The binder covered a surface built from two helical stretches and a looser segment at the target's N-terminus. Nonpolar side chains, aromatic rings and charged groups lay close together there, so an antibody had to offer both greasy and charged partners. The target was a protein from Camelidae resembling connector enhancer of kinase suppressor of ras 3, and the sequence may represent only one of its domains. Every structure and every outcome described here was computed; none was measured in a laboratory.

Target sequence: MAQSFRLFQGDPTVTSSPTEVRAWIEELDYSFLVYGEKFERAEINGEKLHDITRQKLNELGIIRTDHQDIILKAVANIYKKNKVEQQAMQREDQCVRISK

The binder was an antibody Fv, numbered sequentially along each chain.

Starting design: VH: QVQLQQSDAELVKPGASVKISCKASGYTFTNHSIHWVKQKPEQGLEWIGYIFPDLDLIKYNEKFKGKATLTADKSSSTAYMQLNSLTSEDSAVYFCKMLSLPYWGQGTTLTVSS VL: DIVMTQSQKFMSTSLGNRVSVTCKASQNVGDLLAWFQQKPGQSPKTLIYSASKRLSGVPDRFTGSGSGTDFTLTINNVQSEDLAEYFCQQARSDPYTFGGGTKLEIK

Modelled complex:
Amino acid sequence: MAQSFRLFQGDPTVTSSPTEVRAWIEELDYSFLVYGEKFERAEINGEKLHDITRQKLNELGIIRTDHQDIILKAVANIYKKNKVEQQAMQREDQCVRISK
Amino acid sequence: QVQLQQSDAELVKPGASVKISCKASGYTFTNHSIHWVKQKPEQGLEWIGYIFPDLDLIKYNEKFKGKATLTADKSSSTAYMQLNSLTSEDSAVYFCKMLSLPYWGQGTTLTVSS
Amino acid sequence: DIVMTQSQKFMSTSLGNRVSVTCKASQNVGDLLAWFQQKPGQSPKTLIYSASKRLSGVPDRFTGSGSGTDFTLTINNVQSEDLAEYFCQQARSDPYTFGGGTKLEIK
């Protein structure tokens, strides 16, 4: 089994764990390393990340508007990718959609 | 072993431009920033900037704005740094690196001489 | 710019000893500090991020400690392959500045 690519971290999905979301936020910018713990402690998983708002970022203590803009842009970009992937999977892919 | 492979050493004349490449073997750029660092003997290390290709996000050290231009080709997993209007002060070894992984490129030596 | 100072430019030790490389920031950087190792003739390698978190594949004899302005990289049980220069870098505020380096020699 090839496990060599565990060093790569893909974009978060709705099933991503808080730990995986933390890894993603920490990769966006050096100054975001302090935000990783805030996201993880608040148990921000992939589903919550996709719905993240400026208000929620404020509640997490991420108050710099320039940082909020980068995070929200990055989340929006993930959503565009997930939408395209969902449309491609709607063809004949009957694979089980049970995610938990 | 996963590696960042940089382009070969360059010898160039003052006033020219050069484009240094950094290819990621076995990686995609979709979830990583690529950082660039300058090292001069006895002058240490300087952070130049980064590019996050999939987010179209680029950040520069203000000192290097206008000197360096960062780009990437996602289909080839290759990041590029172009250095313009070269002077002897640009002679250095240039590294690419990924932020949260131990991997640094092997370095590209740039020599600017007449 | 945040100035990162490594006051000891050179250090010498023997195999098996413990050494500490220090790094001081001119401003509070929290725990946003990384440590790098550069062996002679090689490119740097990242050892530690967030002041104390080892990257995968880094031996546990390397430990990072400190927060705020004062940071230490400790190398326990020094091995011959630890002959290198060690740099810190702050990650709090751009430009993300490096310390001047500490060269470790092994007798």
């Amino acid at each position: 089994m090839a496990q060599s690519f565990r060093l790569f971290q893909g974009d978060p999905t709705v099933t991503s764990s808080p730990t995986e979301v933390r890894a993603w936020i920490e990769e966006l910018d050096y100054s975001f390393l302090v935000y990783g713990e805030k996201f993880e402690r608040a148990e921000i998983n992939g589903e919550k990340l996709h719905d993240i708002t400026r208000q929620k970022l404020n509640e997490l203590g991420i108050i710099r508007t320039d940082h909020q803009d980068i995070i929200l842009k990055a989340v929006a970009n993930i959503y565009k990718k997930n939408k395209v992937e969902q449309q491609a999977m709607q063809r004949e892919d009957q694979c089980v959609r049970i995610s938990k | 072993q996963v590696q960042l492979q940089q382009s070969d050493a360059e010898l160039v004349k003052p006033g020219a431009s050069v484009k240094i490449s950094c290819k990621a073997s076995g990686y995609t750029f979709t979830n990583h920033s690529i950082h660039w660092v300058k090292q001069k003997p006895e002058q240490g290390l300087e952070w130049i900037g980064y590019i996050f290709p999939d987010l179209d996000l680029i950040k520069y050290n203000e000192k290097f704005k206008g000197k360096a231009t960062l780009t990437a080709d996602k289909s080839s997993s290759t990041a590029y740094m172009q250095l313009n209007s070269l002077t002897s002060e640009d002679s250095a070894v240039y590294f690419c690196k990924m932020l949260s992984l131990p991997y640094w490129g092997q370095g590209t030596t740039l020599t600017v001489s007449s | 710019d945040i100035v990162m100072t490594q006051s000891q430019k050179f250090m010498s030790t023997s195999l098996g000893n413990r050494v500490s490389v220090t790094c001081k920031a001119s401003q509070n950087v929290g725990d946003l500090l990384a440590w790098f190792q550069q062996k002679p003739g090689q490119s740097p390698k990242t050892l530690i991020y967030s002041a104390s978190k080892r990257l995968s594949g880094v031996p546990d004899r390397f430990t990072g400690s400190g927060s705020g302005t004062d940071f230490t990289l400790t190398i326990n049980n020094v091995q011959s392959e630890d002959l290198a220069e060690y740099f810190c870098q702050q990650a709090r505020s751009d430009p993300y500045t490096f310390g001047g380096g500490t060269k470790l020699e092994i007798k």

In the starting model, the CDR-H2 loop of VH supplied much of the contact. Its Phe52, Leu55 and Leu57 met target Leu28, Ala74 and Ile70, while Lys59 formed a salt bridge with target Asp29. Target Tyr30 was shared between the chains, touched by VH His35, Lys97 and Leu99 and by VL Gln89, Ala91 and Tyr96. This design was the first baseline.

## Trial 1: VH Asn31→Arg + VL Asp94→Thr

VH Asn31, in CDR-H1, made only slight contact with target Asp11, Trp24 and Glu27. VL Asp94, in CDR-L3, had no lasting partner on the target. Together the two replacements were predicted to be harmful, and the baseline was kept. The variant's placement was too uncertain for new contacts to be read. Arginine might have been expected to suit the nearby acidic residues, so the contacts do not explain the result.

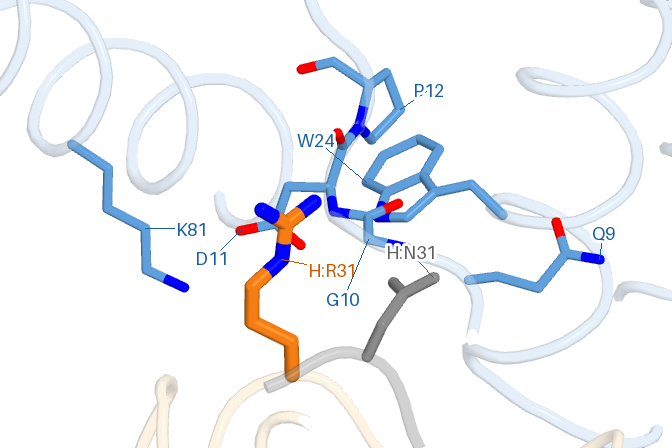
VH Asn31→Arg modelled onto the baseline's pose, with the old side chain in gray, the new one in orange and target residues, including Asp11 and Trp24, in blue. These views use one predicted model apiece and draw its polar contacts as dashes; the text goes by what most predictions agree on, which may be fewer bonds.

## Trial 2: VH Tyr27→Trp + VH Asp54→Gln

Tyr27, in CDR-H1, lay against target Phe8. Asp54, in CDR-H2, reached target Asn77 through a hydrogen bond from its backbone. The pair of replacements was predicted to be harmful, leaving the baseline unchanged. No dependable position was obtained for either new side chain. Tryptophan is bulkier than tyrosine and may have fitted less well beside Phe8, but the trial could not separate its effect from that of Gln54.

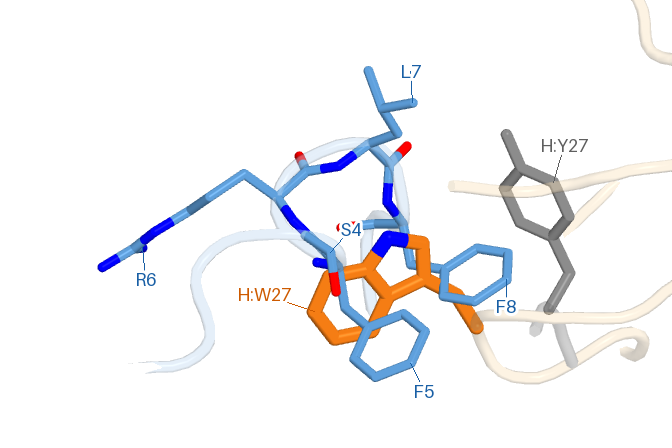
VH Tyr27→Trp modelled onto the baseline's pose, near target Leu7 and Phe8.

## Trial 3: VH Leu57→Met + VL Arg92→Thr + VL Tyr96→Leu

VH Leu57, in CDR-H2, sat against target Ile70. In CDR-L3, VL Arg92 grazed target Ser31, while VL Tyr96 hydrogen-bonded to target Asp29 and lay against Tyr30. Made together, these changes were predicted to be harmful, and none was carried forward. The new contacts could not be assigned with confidence. One plausible contribution is that leucine at VL position 96 has no polar side-chain group with which to hydrogen-bond to Asp29.

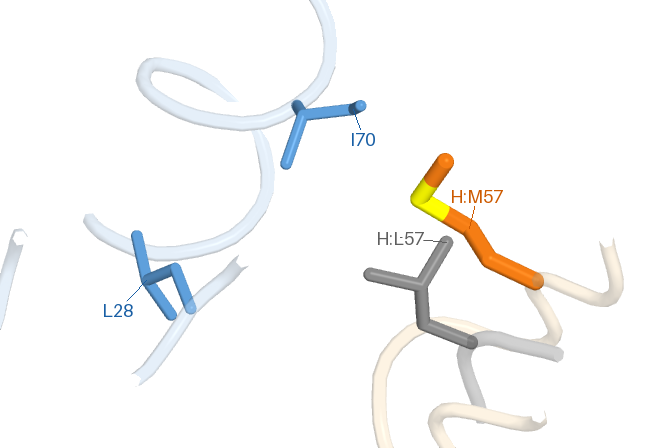
VH Leu57→Met, near target Leu28 and Ile70.

## Trial 4: VL Arg92→Gln

This trial changed VL Arg92 alone, the CDR-L3 residue that had only a faint contact with target Ser31. Glutamine kept a polar side chain but gave up the positive charge. The replacement was predicted to be harmful, so arginine remained in the baseline. Where Gln92 would settle was unclear, and so slight an original contact does not account for the loss.

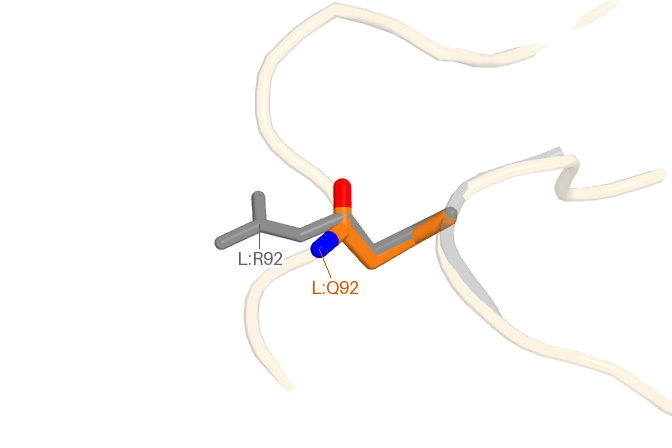
VL Arg92→Gln modelled onto the baseline's pose, with no target residue close enough to be drawn.

## Trial 5: VH Asn31→Ser + VH Tyr50→Phe + VL Arg92→Met

VH Asn31 again began with marginal contacts to target Asp11, Trp24 and Glu27, and VL Arg92 with its light touch on Ser31. VH Tyr50, in CDR-H2, was more engaged, both hydrogen-bonding to and lying against target Asp29. The combination was predicted to be harmful; the baseline stood. The model gave no trustworthy contacts for the new residues. Phenylalanine lacks tyrosine's hydroxyl and cannot hydrogen-bond to Asp29 through its side chain, which may have contributed.

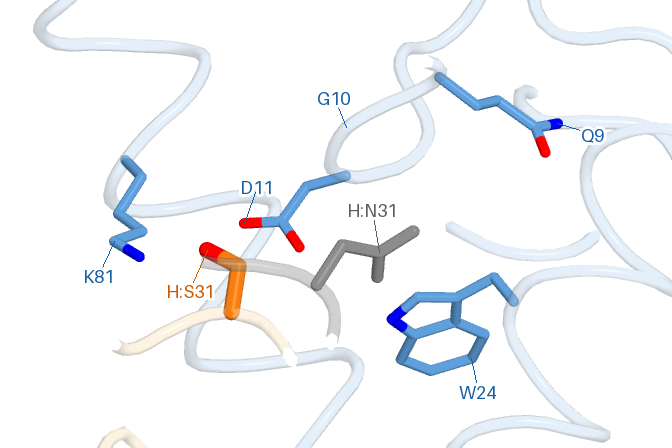
VH Asn31→Ser, near target Asp11 and Trp24.

## Trial 6: VH Asn31→Tyr + VH His32→Ser + VL Asp31→Trp

Two neighbours in CDR-H1 changed here: Asn31, with its weak contacts to target Asp11, Trp24 and Glu27, and His32, which lightly met Leu7 and Glu27. VL Asp31, in CDR-L1, had no settled target contact. The three replacements were predicted to be harmful as a group, and the baseline carried on without them. Their arrangement at the interface remained unresolved. With such modest contacts at the outset, no cause can be singled out.

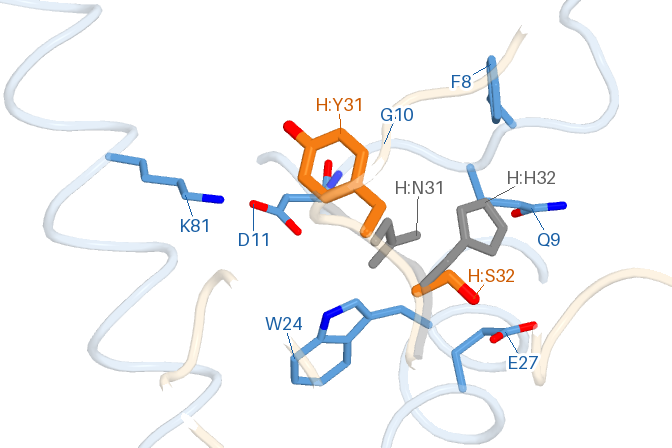
VH Asn31→Tyr and His32→Ser modelled onto the baseline's pose, near target Asp11, Trp24 and Glu27.

## Trial 7: VH Lys59→Tyr

Lys59, in CDR-H2, formed a salt bridge with target Asp29, pairing a positive side chain with a negative one. Its replacement by tyrosine was predicted to be harmful, and lysine was retained. Tyr59 could not be placed reliably. The likely reason is that tyrosine, being uncharged, could not replace the salt bridge.

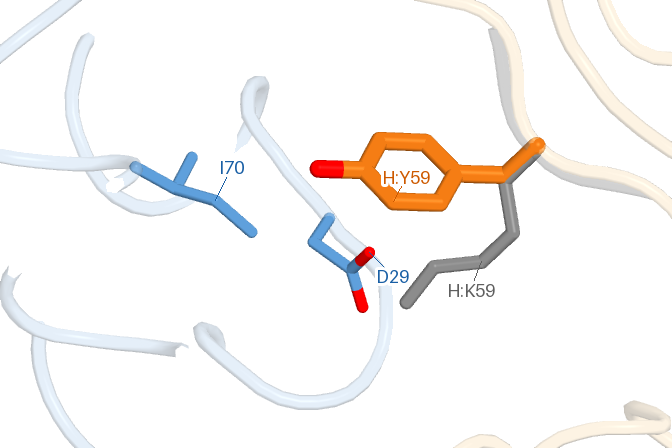
VH Lys59→Tyr modelled onto the baseline's pose, near target Asp29 and Ile70.

## Trial 8: VH Gly26→Tyr + VH Asn31→Lys + VH Phe52→Ile

Gly26 and Asn31, both in CDR-H1, had minor contacts, the former with target Phe8 and the latter with Asp11, Trp24 and Glu27. Phe52, in CDR-H2, rested against target Leu28. As a set, the replacements were predicted to be harmful, and the baseline did not change. The resulting interface was too uncertain to interpret. Lys31 had acidic residues nearby and Ile52 remained nonpolar, so simple chemistry offers no clear explanation.

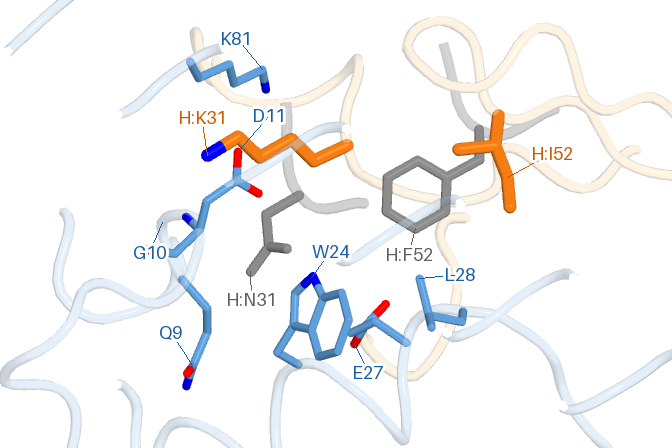
VH Asn31→Lys and Phe52→Ile modelled onto the baseline's pose, near target Asp11, Trp24 and Leu28.

## Trial 9: VH Leu55→Glu

Leu55, in CDR-H2, made a nonpolar contact with target Ala74. Changing it to glutamate was predicted to be harmful, so the baseline kept its leucine. No clear new contact could be established. An acidic side chain probably suited the nonpolar surface of Ala74 less well than leucine did.

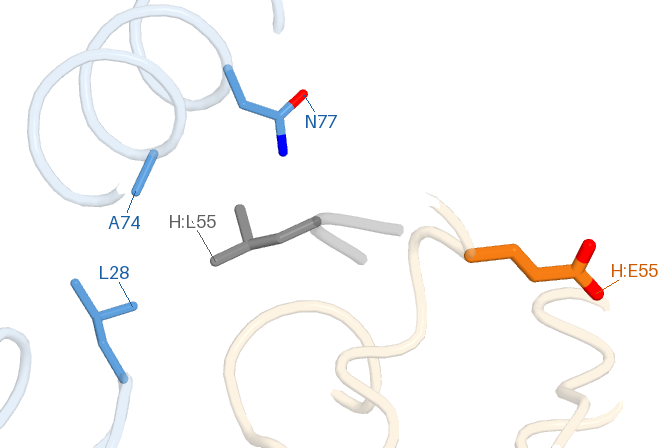
VH Leu55→Glu modelled onto the baseline's pose, near target Leu28, Ala74 and Asn77.

## Trial 10: VH Phe52→Leu + VH Leu99→Ile

Phe52 was still seated against target Leu28, and Leu99, in CDR-H3, met target Glu27 and Tyr30. This pair was predicted to be helpful, and both replacements entered the new baseline. Leu52 kept the contact with Leu28, while Ile99 touched Asp29 and Leu33 as well as Glu27 and Tyr30. The binder also shifted, and VH Ser33 gained hydrogen bonds to Glu27 and to the backbone of Leu28. The wider contact may explain the gain, although the two replacements were not tested apart.

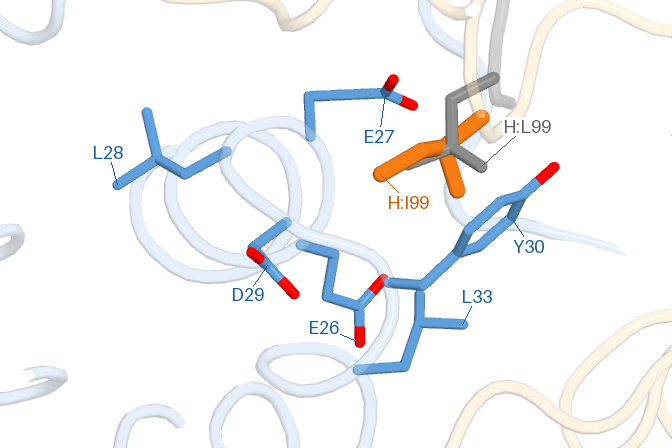
VH Leu99→Ile, near target Glu27, Asp29, Tyr30 and Leu33.

## Trial 11: VL Ser93→Asp

VL Ser93, in CDR-L3, had no stable contact with the target. Its replacement by aspartate was predicted to be helpful and was carried into the baseline. Asp93 formed a salt bridge with target Arg64. Because this was the only change, the gain plausibly reflects the new pairing of opposite charges.

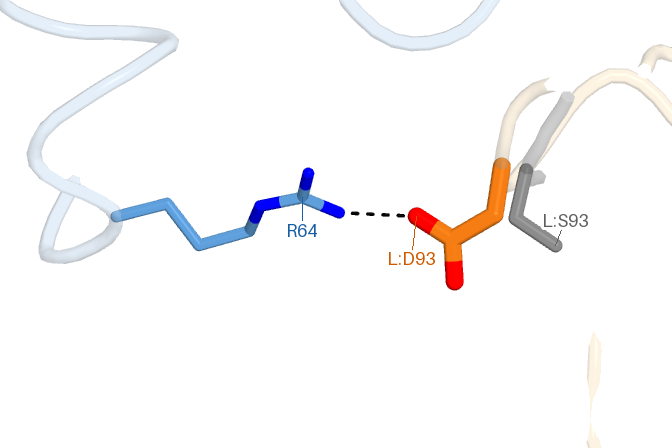
VL Ser93→Asp, near target Arg64.

## Trial 12: VH Ile58→Thr + VL Ala91→Thr + VL Arg92→Leu

VH Ile58, in CDR-H2, had no regular target contact. In CDR-L3, VL Ala91 lay against target Tyr30 and shared a backbone-to-backbone hydrogen bond with Ser31, which Arg92 touched only lightly. The three replacements together were predicted to be helpful, and all joined the baseline. Thr91 still met Tyr30, Leu92 stayed at the edge of Ser31, and Thr58 remained without a partner. VL Leu55 gained contact with target Gln3, but several other contacts disappeared, so the listed contacts do not explain the improvement.

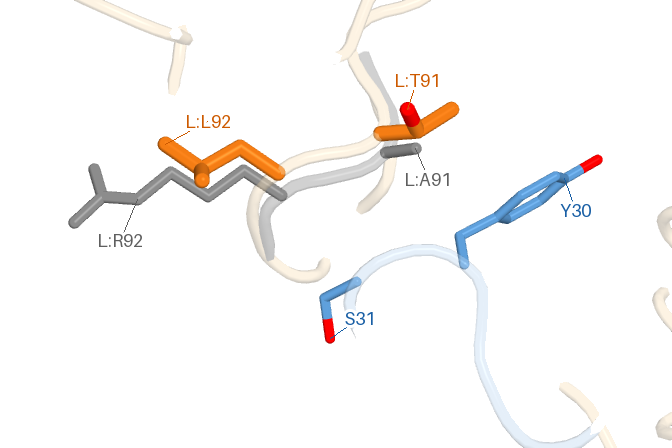
VL Ala91→Thr and Arg92→Leu, near target Tyr30 and Ser31.

## Trial 13: VL Thr91→Ile

VL Thr91, newly part of the baseline, touched target Tyr30. Isoleucine there was predicted to be harmless, with no clear gain, and threonine was retained. Ile91 held on to Tyr30 and added a nonpolar contact with Leu33. Contacts by VH Tyr27 and VL Leu55 with Phe8 and Gln3 were lost, which may have offset that addition.

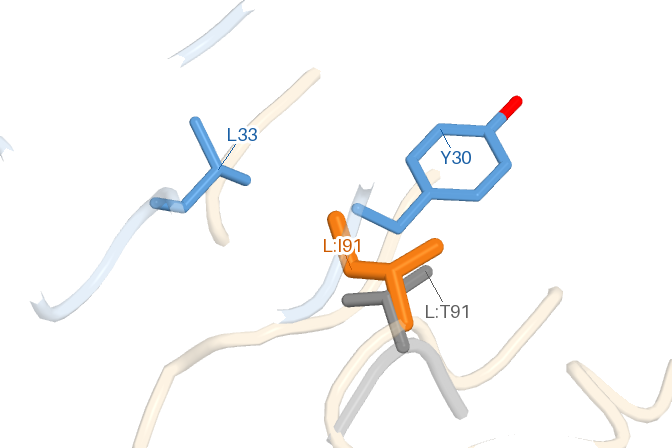
VL Thr91→Ile, near target Tyr30 and Leu33.

## Trial 14: VH Asn31→Arg + VH His32→Ser + VL Val29→Ile

In the shifted pose, VH Asn31 leaned against target Trp24 and VH His32 against Leu7 and Glu27. VL Val29, in CDR-L1, had no steady contact. The combination was predicted to be harmless, bringing no clear improvement, and the baseline remained as it was. Arg31 formed a salt bridge with Asp11 and kept its contact with Trp24; Ser32 hydrogen-bonded to Glu27. Both VL contacts with Gln3 were lost, possibly balancing the added polar interactions.

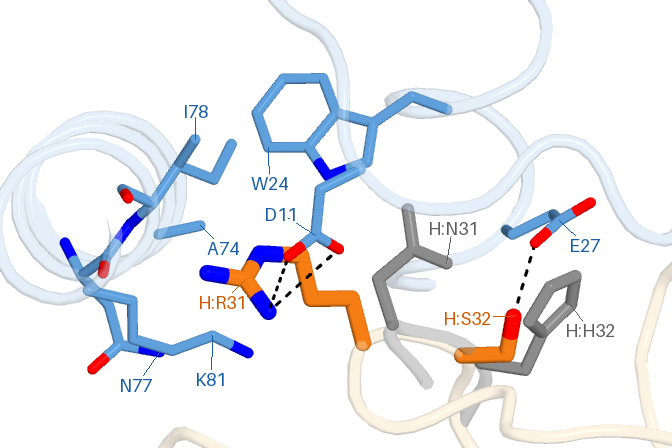
VH Asn31→Arg and His32→Ser, near target Asp11, Trp24 and Glu27.

## Trial 15: VH Leu52→Phe + VH Leu55→Phe

Leu52 met target Leu28, while Leu55 now touched Lys73, Ala74 and Asn77. Replacing both with phenylalanine was predicted to be strongly harmful, and the baseline kept its two leucines. The phenylalanines reached the same target residues, but VH Ser33 lost its hydrogen bond to the backbone of Leu28. The bulk of two aromatic rings may have been poorly accommodated, though the trial does not show which mattered more.

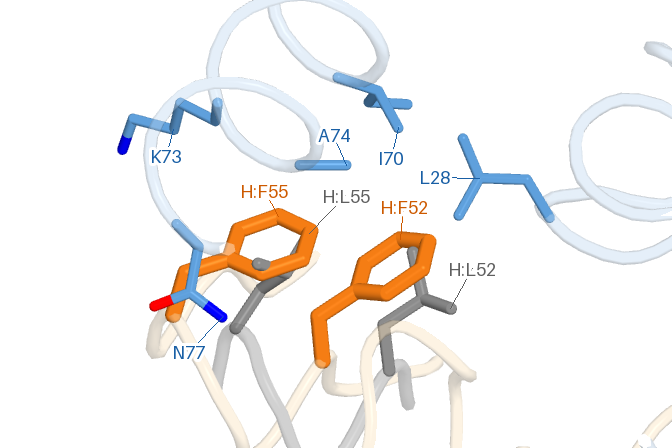
VH Leu52→Phe and Leu55→Phe, near target Leu28, Lys73, Ala74 and Asn77.

## Trial 16: VL Leu32→Glu

VL Leu32, in CDR-L1, was in contact with target Leu33 and Val34. Its change to glutamate was predicted to be harmful, and the leucine stayed. Glu32 formed a salt bridge with Arg64 in a different overall pose. That charge pairing probably did not make up for the lost nonpolar contact.

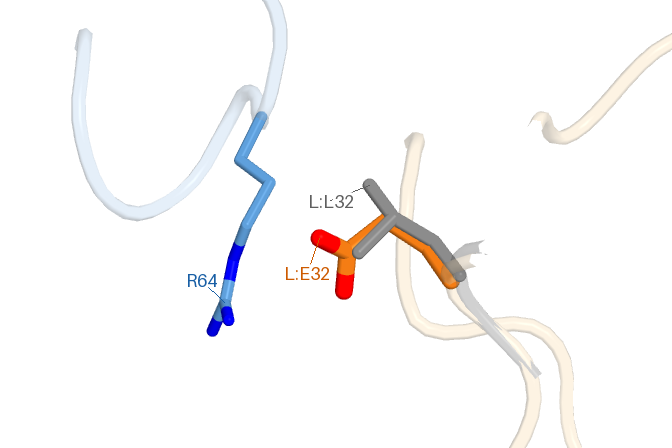
VL Leu32→Glu, with the old binder laid onto the new pose, near target Arg64.

## Trial 17: VH Ser33→Phe + VH Leu101→Tyr

Ser33, in CDR-H1, was linked to target Glu27 and Leu28 by several hydrogen bonds. Leu101, in CDR-H3, had no steady partner in this baseline. The two replacements were predicted to be strongly harmful, and neither was adopted. Phe33 met Leu28 and Tyr101 met Leu7, but the contacts of VH Tyr50 with Asp29 and Leu52 with Leu28 vanished. Phenylalanine's side chain cannot hydrogen-bond as serine's did, a probable part of the cost.

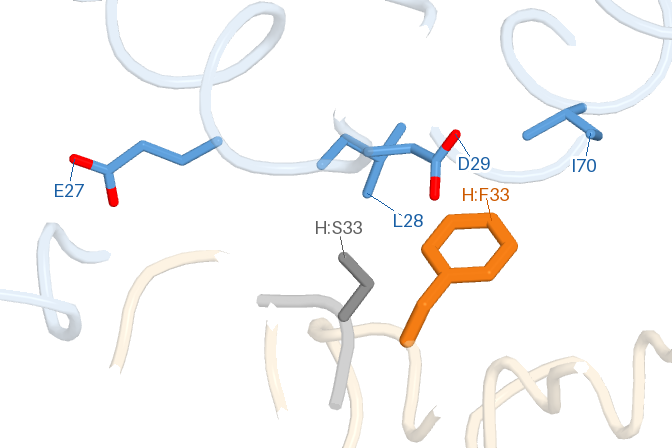
VH Ser33→Phe, near target Glu27, Leu28 and Asp29.

## Trial 18: VH Leu57→Arg

Leu57 retained its nonpolar contact with target Ile70. Arginine in its place was predicted to be strongly harmful, and the baseline was left intact. Arg57 still touched Ile70, while VL Leu32 lost Leu33 and VL Tyr96 lost its hydrogen bond to Ser31. A positively charged side chain was probably a poor match for Ile70.

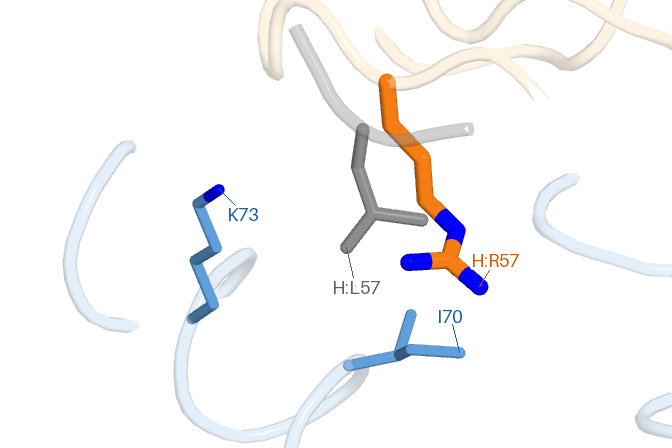
VH Leu57→Arg, near target Ile70 and Lys73.

## The final design

The overall best was the baseline established in trial 12. It carried VH Phe52→Leu, Ile58→Thr and Leu99→Ile with VL Ala91→Thr, Arg92→Leu and Ser93→Asp, and was predicted to be strongly helpful relative to the starting design. Confidence in its modelled interface was moderate.

Final design: VH: QVQLQQSDAELVKPGASVKISCKASGYTFTNHSIHWVKQKPEQGLEWIGYILPDLDLTKYNEKFKGKATLTADKSSSTAYMQLNSLTSEDSAVYFCKMISLPYWGQGTTLTVSS VL: DIVMTQSQKFMSTSLGNRVSVTCKASQNVGDLLAWFQQKPGQSPKTLIYSASKRLSGVPDRFTGSGSGTDFTLTINNVQSEDLAEYFCQQTLDDPYTFGGGTKLEIK

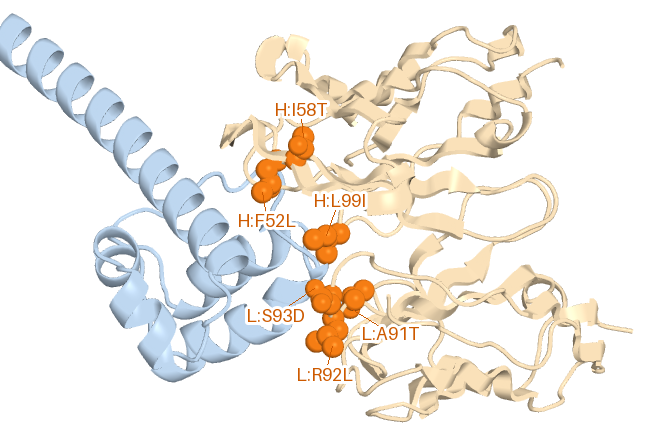
The whole final complex, with the target in pale blue, the binder in pale orange and the side chains that differ from the start shown as orange spheres.

## What this target wants from a binder

The predictions favor a mainly nonpolar CDR-H2 with charge at chosen points. VH positions 55 and 57 call for leucine against Ala74 and Ile70: glutamate at 55 and arginine at 57 were each unfavorable alone. Leucine also looks best at VH 52, facing Leu28, although every replacement there was tested in company. Paired phenylalanines at 52 and 55 are best avoided.

Around Asp29, the predictions support keeping VH Lys59 for its charge. VH Tyr50 and VL Tyr96 appear useful for their hydrogen bonds, with less certainty because their replacements came in combinations. Small, polar Ser33 likewise seems suited to Glu27 and Leu28, and Ile99 to the surface around Tyr30.

On VL, Leu32 suits nonpolar Leu33 and Val34, while Asp93 suits positively charged Arg64. The same acidic chemistry was favored at 93 but not at 32, so the position of a charge matters as much as its sign. VL 91 accepts threonine or isoleucine with little predicted difference. At VL 92, leucine belonged to a favorable set, but its own contribution remains unknown. VH 31 gives no firm rule: several replacements appeared in unfavorable groups, yet arginine was tolerated in a later one.